Client: A lone tryptophan marks the site on my target, a PRC-barrel domain-containing protein from an unclassified Agreia.

The target sequence is: MIESRDIGGIVGAPALDPDGQKVGTVTQVLVDAESGQPRWATVNPGLFSGSDAFVPLDRAEWDREHLLLPYSKEQLKDSPRFAIDKALVPAEQELLRRHYDPDPADGSAATSDDAPGKHAGPVI

The starting minibinder is: QSSKEFNMFIVVKLPKTKEIGGKEYQLFKIIGFVNDGKKQKIIKKIEQLALIPDNELSNFEEIIEEAREILKELEKQ

Folding the sequences together gives this model.
């Protein structure tokens, strides 16, 4: 959802959690040079951490005023911290992805498809 | 060589603004990194400044395309 045209508005904008609470201010956007696609942002939490947190943009949204994150303050607070004056290397990106998505199969498609008892239901 | 996908730009908005002809411009720094081709390390970086009018921030796509072109030129060295 985040596109290159959004970068100029996103940098410097507030970031919000799913409850609409501000989790910090966007300080940088990291862009994949081959595709031009924004991949990461750094968020300065201000009040609860002295360093910026990296957040993935692949599930983020932009409403023209706020960067809307599907992540909680706690997730940002507990995220791995890396230097912000260089690009992330693949190993660092993998650590961040695992932090924010520790199990790619966490979509619970396991609805209650209990195999109902056969036709051996209550007889008489 | 690792994937080209770990070459990145960092976009930072600088606190200064500039007024030109009655328009206010935002100042951005774009920092590009050049891959050495054989290692998964970034060995060069490029810094560029971009002045973008407030009402044209949606044109950031063109700024990114310019940065990509410059980075590709440096990779030929």
């Amino acid at each position: 959802m985040i596109e290159s045209r959004d970068i100029g508005g996103i940098v410097g904008a507030p970031a919000l959690d799913p409850d609409g609470q501000k989790v910090g201010t966007v300080t940088q956007v990291l862009v994949d040079a081959e595709s031009g696609q924004p991949r990461w942002a750094t968020v300065n939490p201000g009040l609860f951490s002295g360093s910026d947190a990296f957040v993935p943009l692949d599930r983020a949204e932009w409403d023209r005023e706020h960067l809307l994150l599907p992540y909680s303050k706690e997730q940002l607070k507990d995220s791995p911290r890396f230097a912000i004056d260089k690009a992330l290397v693949p190993a660092e990106q993998e650590l961040l992805r695992r932090h924010y998505d520790p199990d790619p199969a966490d979509g619970s498609a396991a609805t209650s498809d209990d195999a109902p008892g056969k036709h051996a239901g209550p007889v008489i | 060589q690792s994937s080209k996908e770990f070459n990145m730009f960092i976009v930072v908005k600088l606190p200064k603004t500039k007024e030109i002809g009655g328009k206010e411009y935002q100042l951005f720094k774009i920092i590009g990194f050049v891959n050495d081709g054989k290692k998964q390390k970034i060995i060069k970086k490029i810094e560029q400044l971009a002045l973008i009018p407030d009402n044209e921030l949606s044109n950031f796509e063109e700024i990114i395309e310019e940065a990509r072109e410059i980075l590709k030129e440096l990779e030929k060295q």

How do they meet?

Consultant: Every structure and binding effect here is computed, and none is measured. The binder's first strand pairs with a target strand: binder N7, F9 and V11 form backbone hydrogen bonds with target A33, V31 and V29, respectively. From the binder's helix, F60 and I64 cover target I7, while R68 bonds to the backbone of target A33 and E34. Each design is compared with the best so far, the reference.

Client: What do the binder swaps F9M and I70K do?

Consultant: Computed binding goes up, and this becomes the reference. M9 keeps phenylalanine's backbone bond and its packing against target V31 and A33, while helix position 70 has no steady contact before or after. Flexible methionine may fit more easily, but neither swap is isolated.

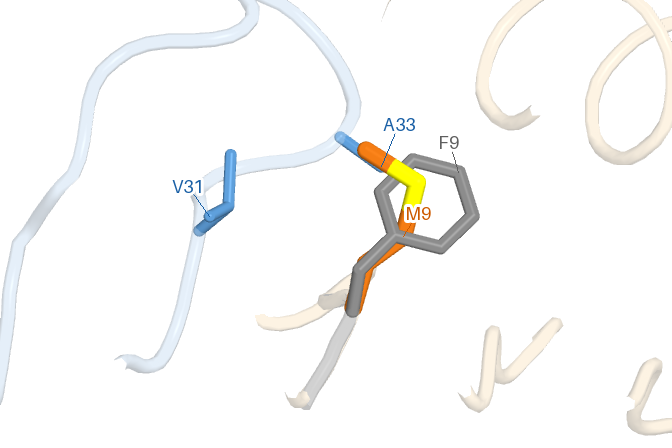
F9M beside target V31 and A33, with the old side chain gray, the new one orange and target residues blue. Each close-up shows one of several predicted models, with close polar atoms joined by dashes; the text follows the consensus of the predictions, so the two can differ.

Client: And M9F with R68K?

Consultant: That design scores below the reference. F9 stops packing against target V31, and K68 bonds to the backbone of target E34 but no longer A33. Lysine probably bridges neighboring carbonyls less well than arginine, though either swap could contribute.

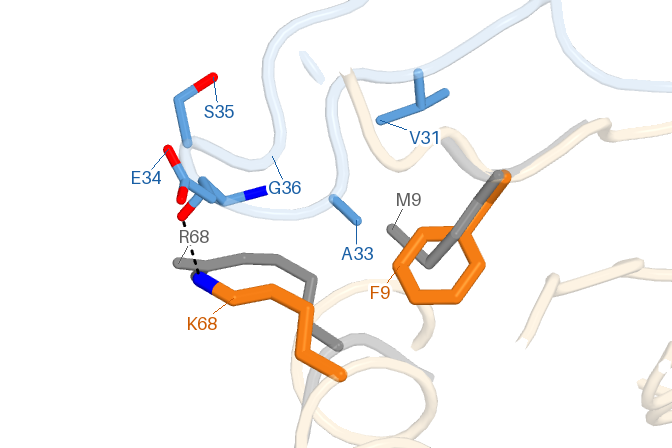
R68K and M9F with target V31 and A33 through G36.

Client: What about I10W, in the first strand?

Consultant: It is predicted to be harmful. Tryptophan keeps isoleucine's contacts with target Q28 and K86, adds L30, F54 and I84, and bonds to the K86 backbone. These added contacts don't explain the decline.

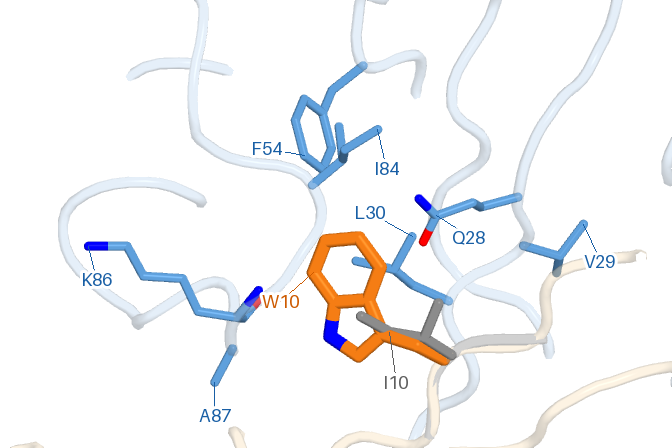
I10W among target Q28, L30, F54, I84 and K86.

Client: How does M9I fare?

Consultant: Computed binding is about level, so M9 stays. Isoleucine retains the backbone bond to target V31 and touches A33, giving up the V31 packing at no evident cost.

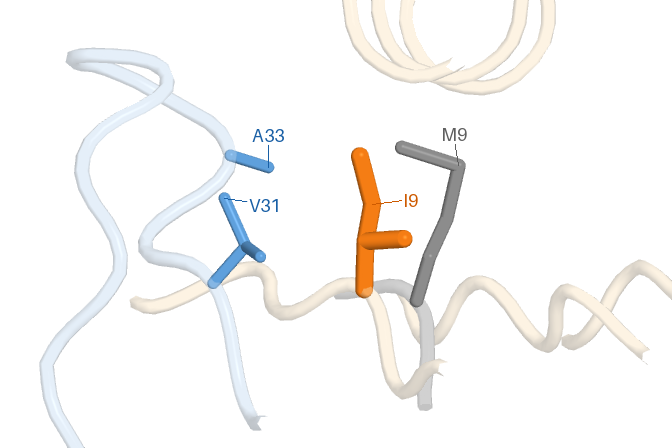
M9I beside target V31 and A33.

Client: N7Q together with I64R?

Consultant: The pair is computed to be unfavorable. Q7 preserves the backbone bond to target A33. R64 leaves isoleucine's place against target S4, I7 and V31 to bond with the A33 and E34 backbone, and uncovering that largely hydrophobic patch is a plausible cost.

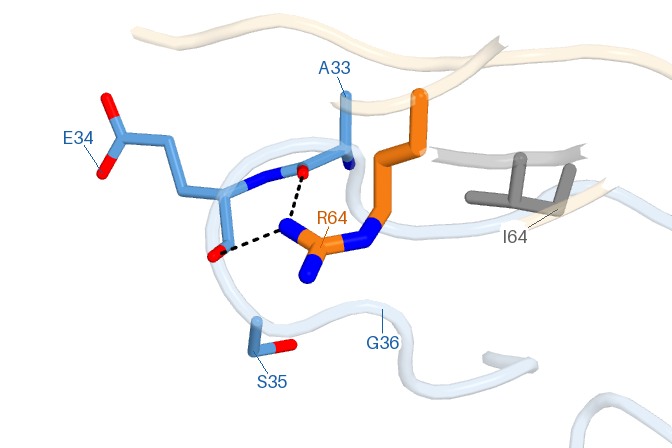
I64R near target A33 through G36, with the old binder laid onto the new pose.

Client: What happens with E5I and I64L?

Consultant: Computed binding goes down. Binder loop residue I5 gains contact with target P90, but L64 only grazes target S4 and I7 and loses V31. Shape may matter at 64 as well as hydrophobicity, although the two swaps aren't separated.

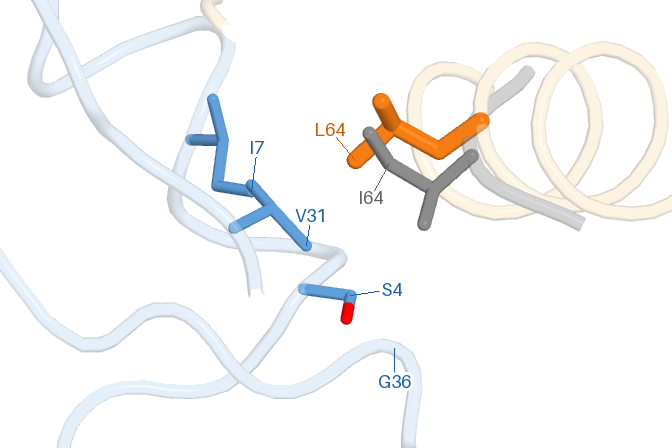
I64L with target S4, I7, V31 and G36.

Client: Suppose the swaps are M9V, E61S and R68H.

Consultant: That makes a poorer predicted binder. V9 keeps only its backbone bond to target V31, S61 loses target R5, and H68 lacks arginine's bonds to target A33 and E34. All three side chains are shorter, so lost reach may be the shared problem.

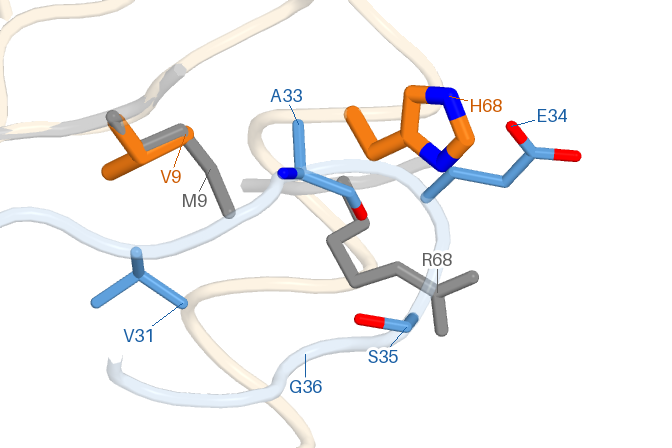
M9V and R68H with target V31 and A33 through G36.

Client: And Q40G with F60N?

Consultant: Together they score below the reference. Binder G40 loses glutamine's contact with target P90. N60 makes a backbone bond to target R5, but the aromatic cover over target I7 and G8 is gone, and a small polar residue probably can't replace it.

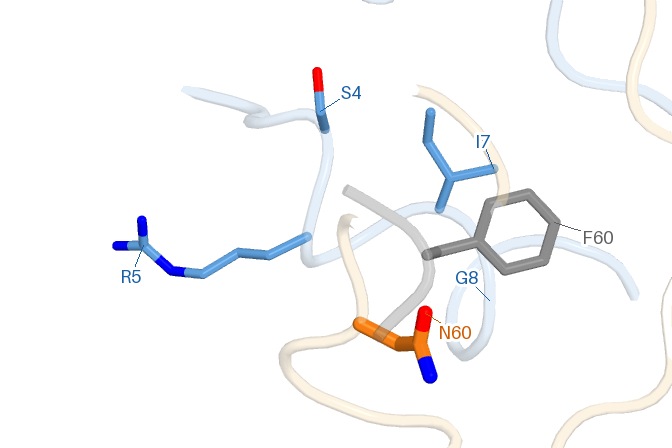
F60N beside target S4, R5, I7 and G8.

Client: What does I64T do alone?

Consultant: It is predicted to be harmful. Threonine only brushes target S4 and I7 and loses V31. It branches like isoleucine but is smaller and polar, which suggests this patch needs isoleucine's full hydrophobic bulk.

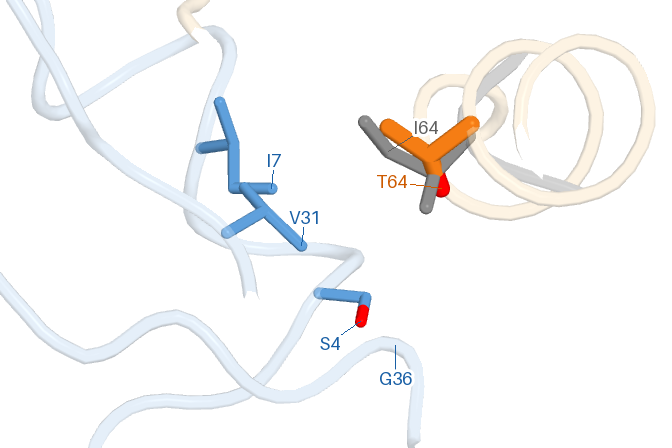
I64T with target S4, I7, V31 and G36.

Client: How about M9L?

Consultant: The swap is predicted to be harmless, without displacing the reference. Leucine keeps both the backbone bond and the packing at target V31 while losing A33. Position 9 seems to accept several aliphatic side chains of similar size.

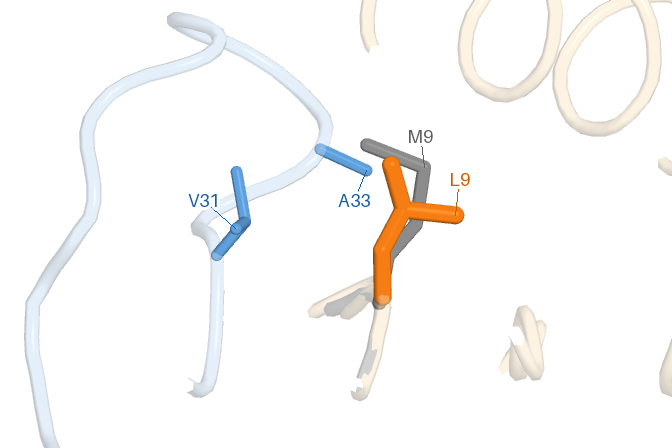
M9L beside target V31 and A33.

Client: V11F and L57S in the binder?

Consultant: Computed binding goes down sharply. F11 keeps its contacts with target I7 and V29 and reaches V31, while binder M9 loses its packing on target V31 and binder I64 loses target I7. The ring may crowd its neighbors out. S57 also gives up leucine's contact with target G8, so the blame may be shared.

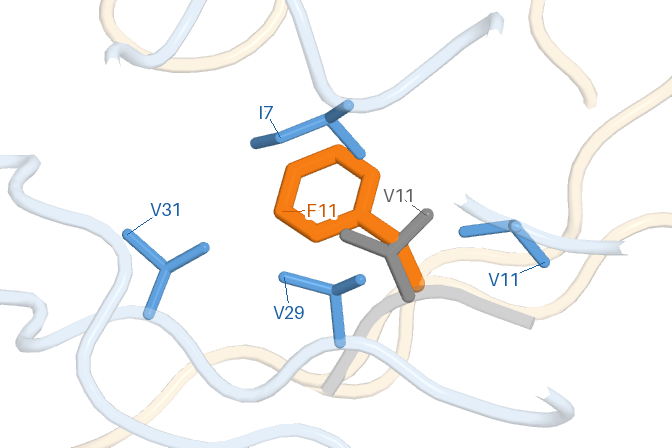
Binder V11F among target I7, V11, V29 and V31.

Client: What if F6K accompanies M9L?

Consultant: The design scores about even with the reference, which stays. L9 behaves as before, and K6 drops phenylalanine's contact with target P90. Since M9L alone is also neutral, that contact looks dispensable.

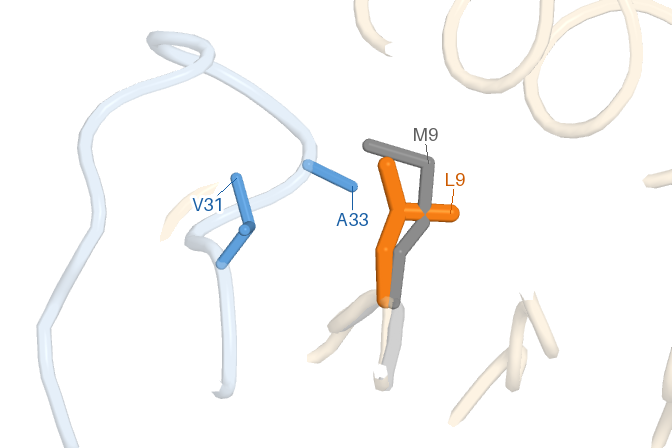
M9L with target V31 and A33.

Client: And M9F with Q40V?

Consultant: This pair is computed to be unfavorable. F9 touches the same target residues as methionine, binder position 40 moves from target P90 to V89, and binder I64 loses target S4. Both designs that restore F9 fall behind, hinting that the ring fits poorly, but each carries a second swap.

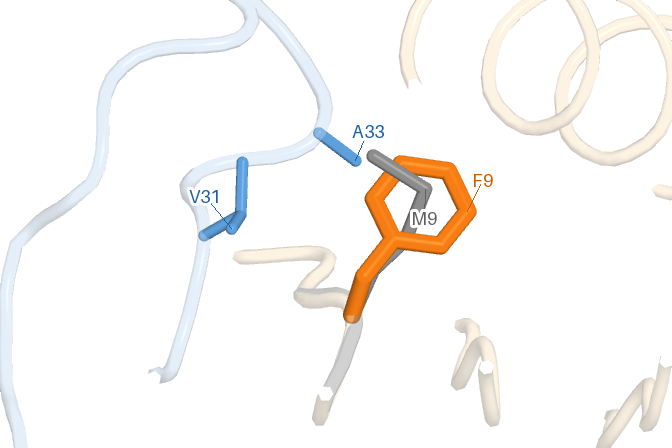
M9F beside target V31 and A33.

Client: What comes of I10T, V11W and F60L together?

Consultant: They give a far poorer predicted binder, with no reliable placement on the target and so no new contacts to read. The original residues touch target Q28, K86, I7 and G8. Tryptophan may be too bulky beside target I7, but that is conjecture.

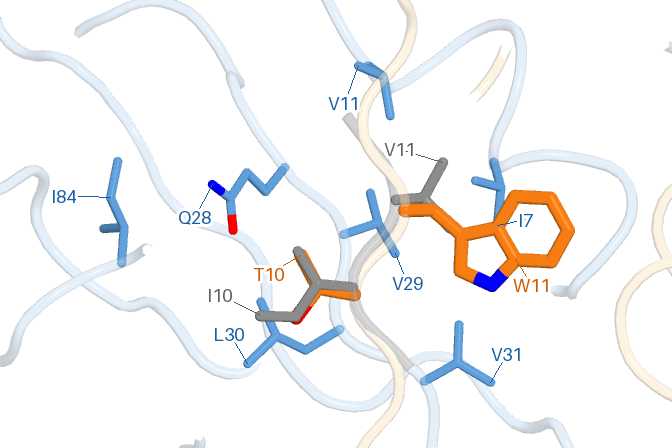
Binder V11W and I10T with target I7, Q28, V29, L30 and V31.

Client: I10M plus E61S?

Consultant: Computed binding hardly moves, and neither swap is kept. M10 holds target Q28 but releases K86, which binder I42 picks up. S61 still touches target R5 and adds S4, so glutamate's charge doesn't appear essential here.

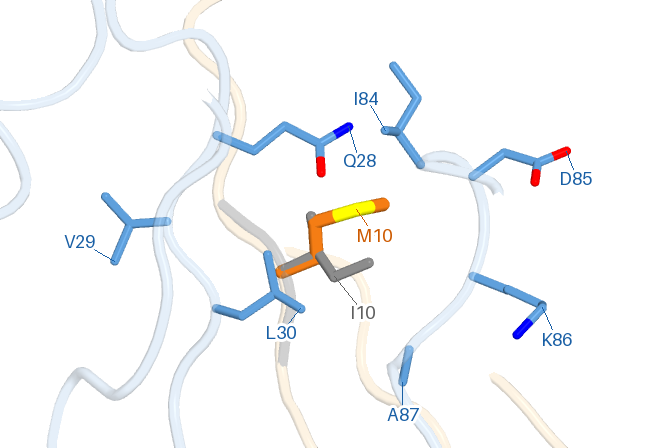
I10M near target Q28, L30 and K86.

Client: What about S58D, in the loop before the helix?

Consultant: It is predicted to be helpful and joins the reference. Like serine, aspartate only skims target R5. Charge attraction may contribute, but the local contacts don't explain the gain.

The pose also shifts, sliding the strand pairing by one residue. Binder M8 replaces N7 opposite target A33, binder I10 now pairs with target V31, and binder M9 lies against target L30 and A87. Earlier lessons about this strand may therefore not transfer.

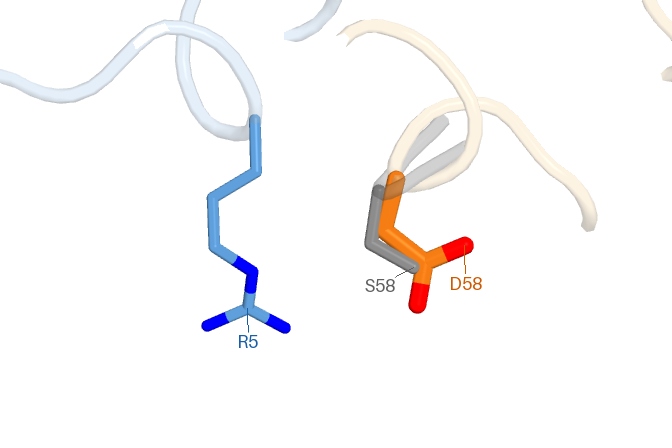
S58D beside target R5.

Client: How do L14R, N35I and E61D fare?

Consultant: The design scores above the reference, and all three are carried forward. R14 keeps the backbone bond to target T27 and trades packing on target V11 for G12 and T27. In the third strand, I35 gives up a bond to the target L88 backbone but touches A87 as well as V89, a sensible hydrophobic match. D61 stays by target R5 and adds S4. No single swap can take the credit.

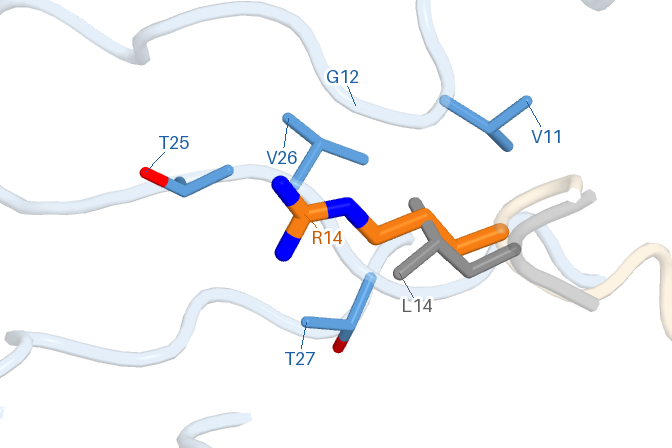
L14R with target V11, G12 and T25 through T27.

Client: And F33Y with L71A?

Consultant: They are predicted to be harmless, and the reference stands. Y33 rests on target K86 and A87 as phenylalanine does, so the hydroxyl seems to add little. A71 loses only a glancing contact with target A33.

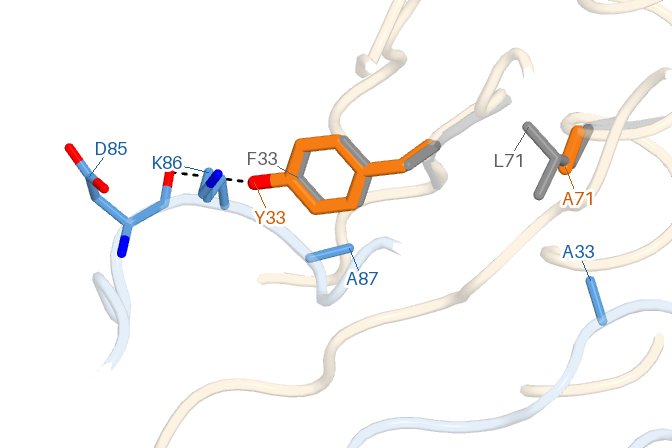
F33Y and L71A with target A33, D85, K86 and A87.

Client: What does I10D do?

Consultant: Computed binding goes down. Isoleucine pairs with target V31 and packs against A33, whereas aspartate sits loosely near target Q28 through L30 and I84 through A87. Binder N7 regains target A33, suggesting a slide back to the earlier pairing. A charged residue that forms strands poorly probably suits this spot badly.

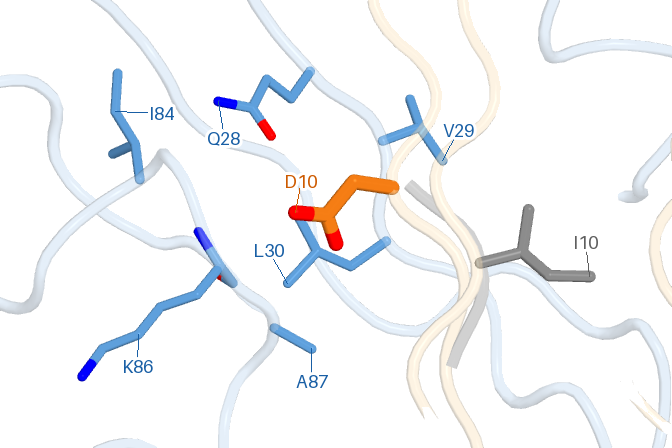
I10D near target Q28, L30, I84 and K86, with the old binder laid onto the new pose.

Client: Which design is best overall?

Consultant: The one carrying F9M, L14R, N35I, S58D, E61D and I70K. It is a far better predicted binder than the start, with a confidently modelled interface.

Its sequence is: QSSKEFNMMIVVKRPKTKEIGGKEYQLFKIIGFVIDGKKQKIIKKIEQLALIPDNELDNFDEIIEEAREKLKELEKQ

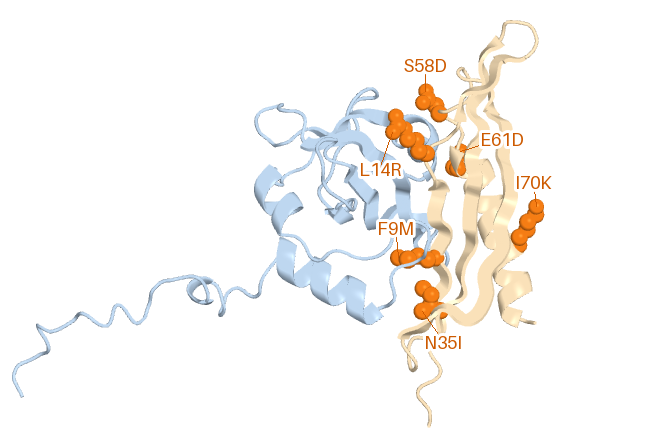
The final complex, with the target pale blue, the binder pale orange and side chains that differ from the start as orange spheres.

Client: So what does this target want from a binder?

Consultant: The predictions favor a paired strand with hydrophobic packing on both sides. Binder M8, I10, V12 and R14 make backbone bonds to target A33, V31, V29 and T27, with aliphatic side chains favored at 9 and 10. On one side, binder F33, I35 and I42 cover the target loop around A87. On the other, the favored helix has aromatic F60 and branched I64 over target I7, plus R68 reaching the backbone of target A33 and E34. Aspartate is favored at binder position 58, near target R5.

The predictions argue against a small polar residue at 64, aspartate at 10 and, in the earlier pairing, tryptophan at 10. Less directly, because those swaps come in combinations, they disfavor aromatic rings at 9 and 11 in that pairing, leucine or arginine at 64, and shorter replacements for F60 or R68.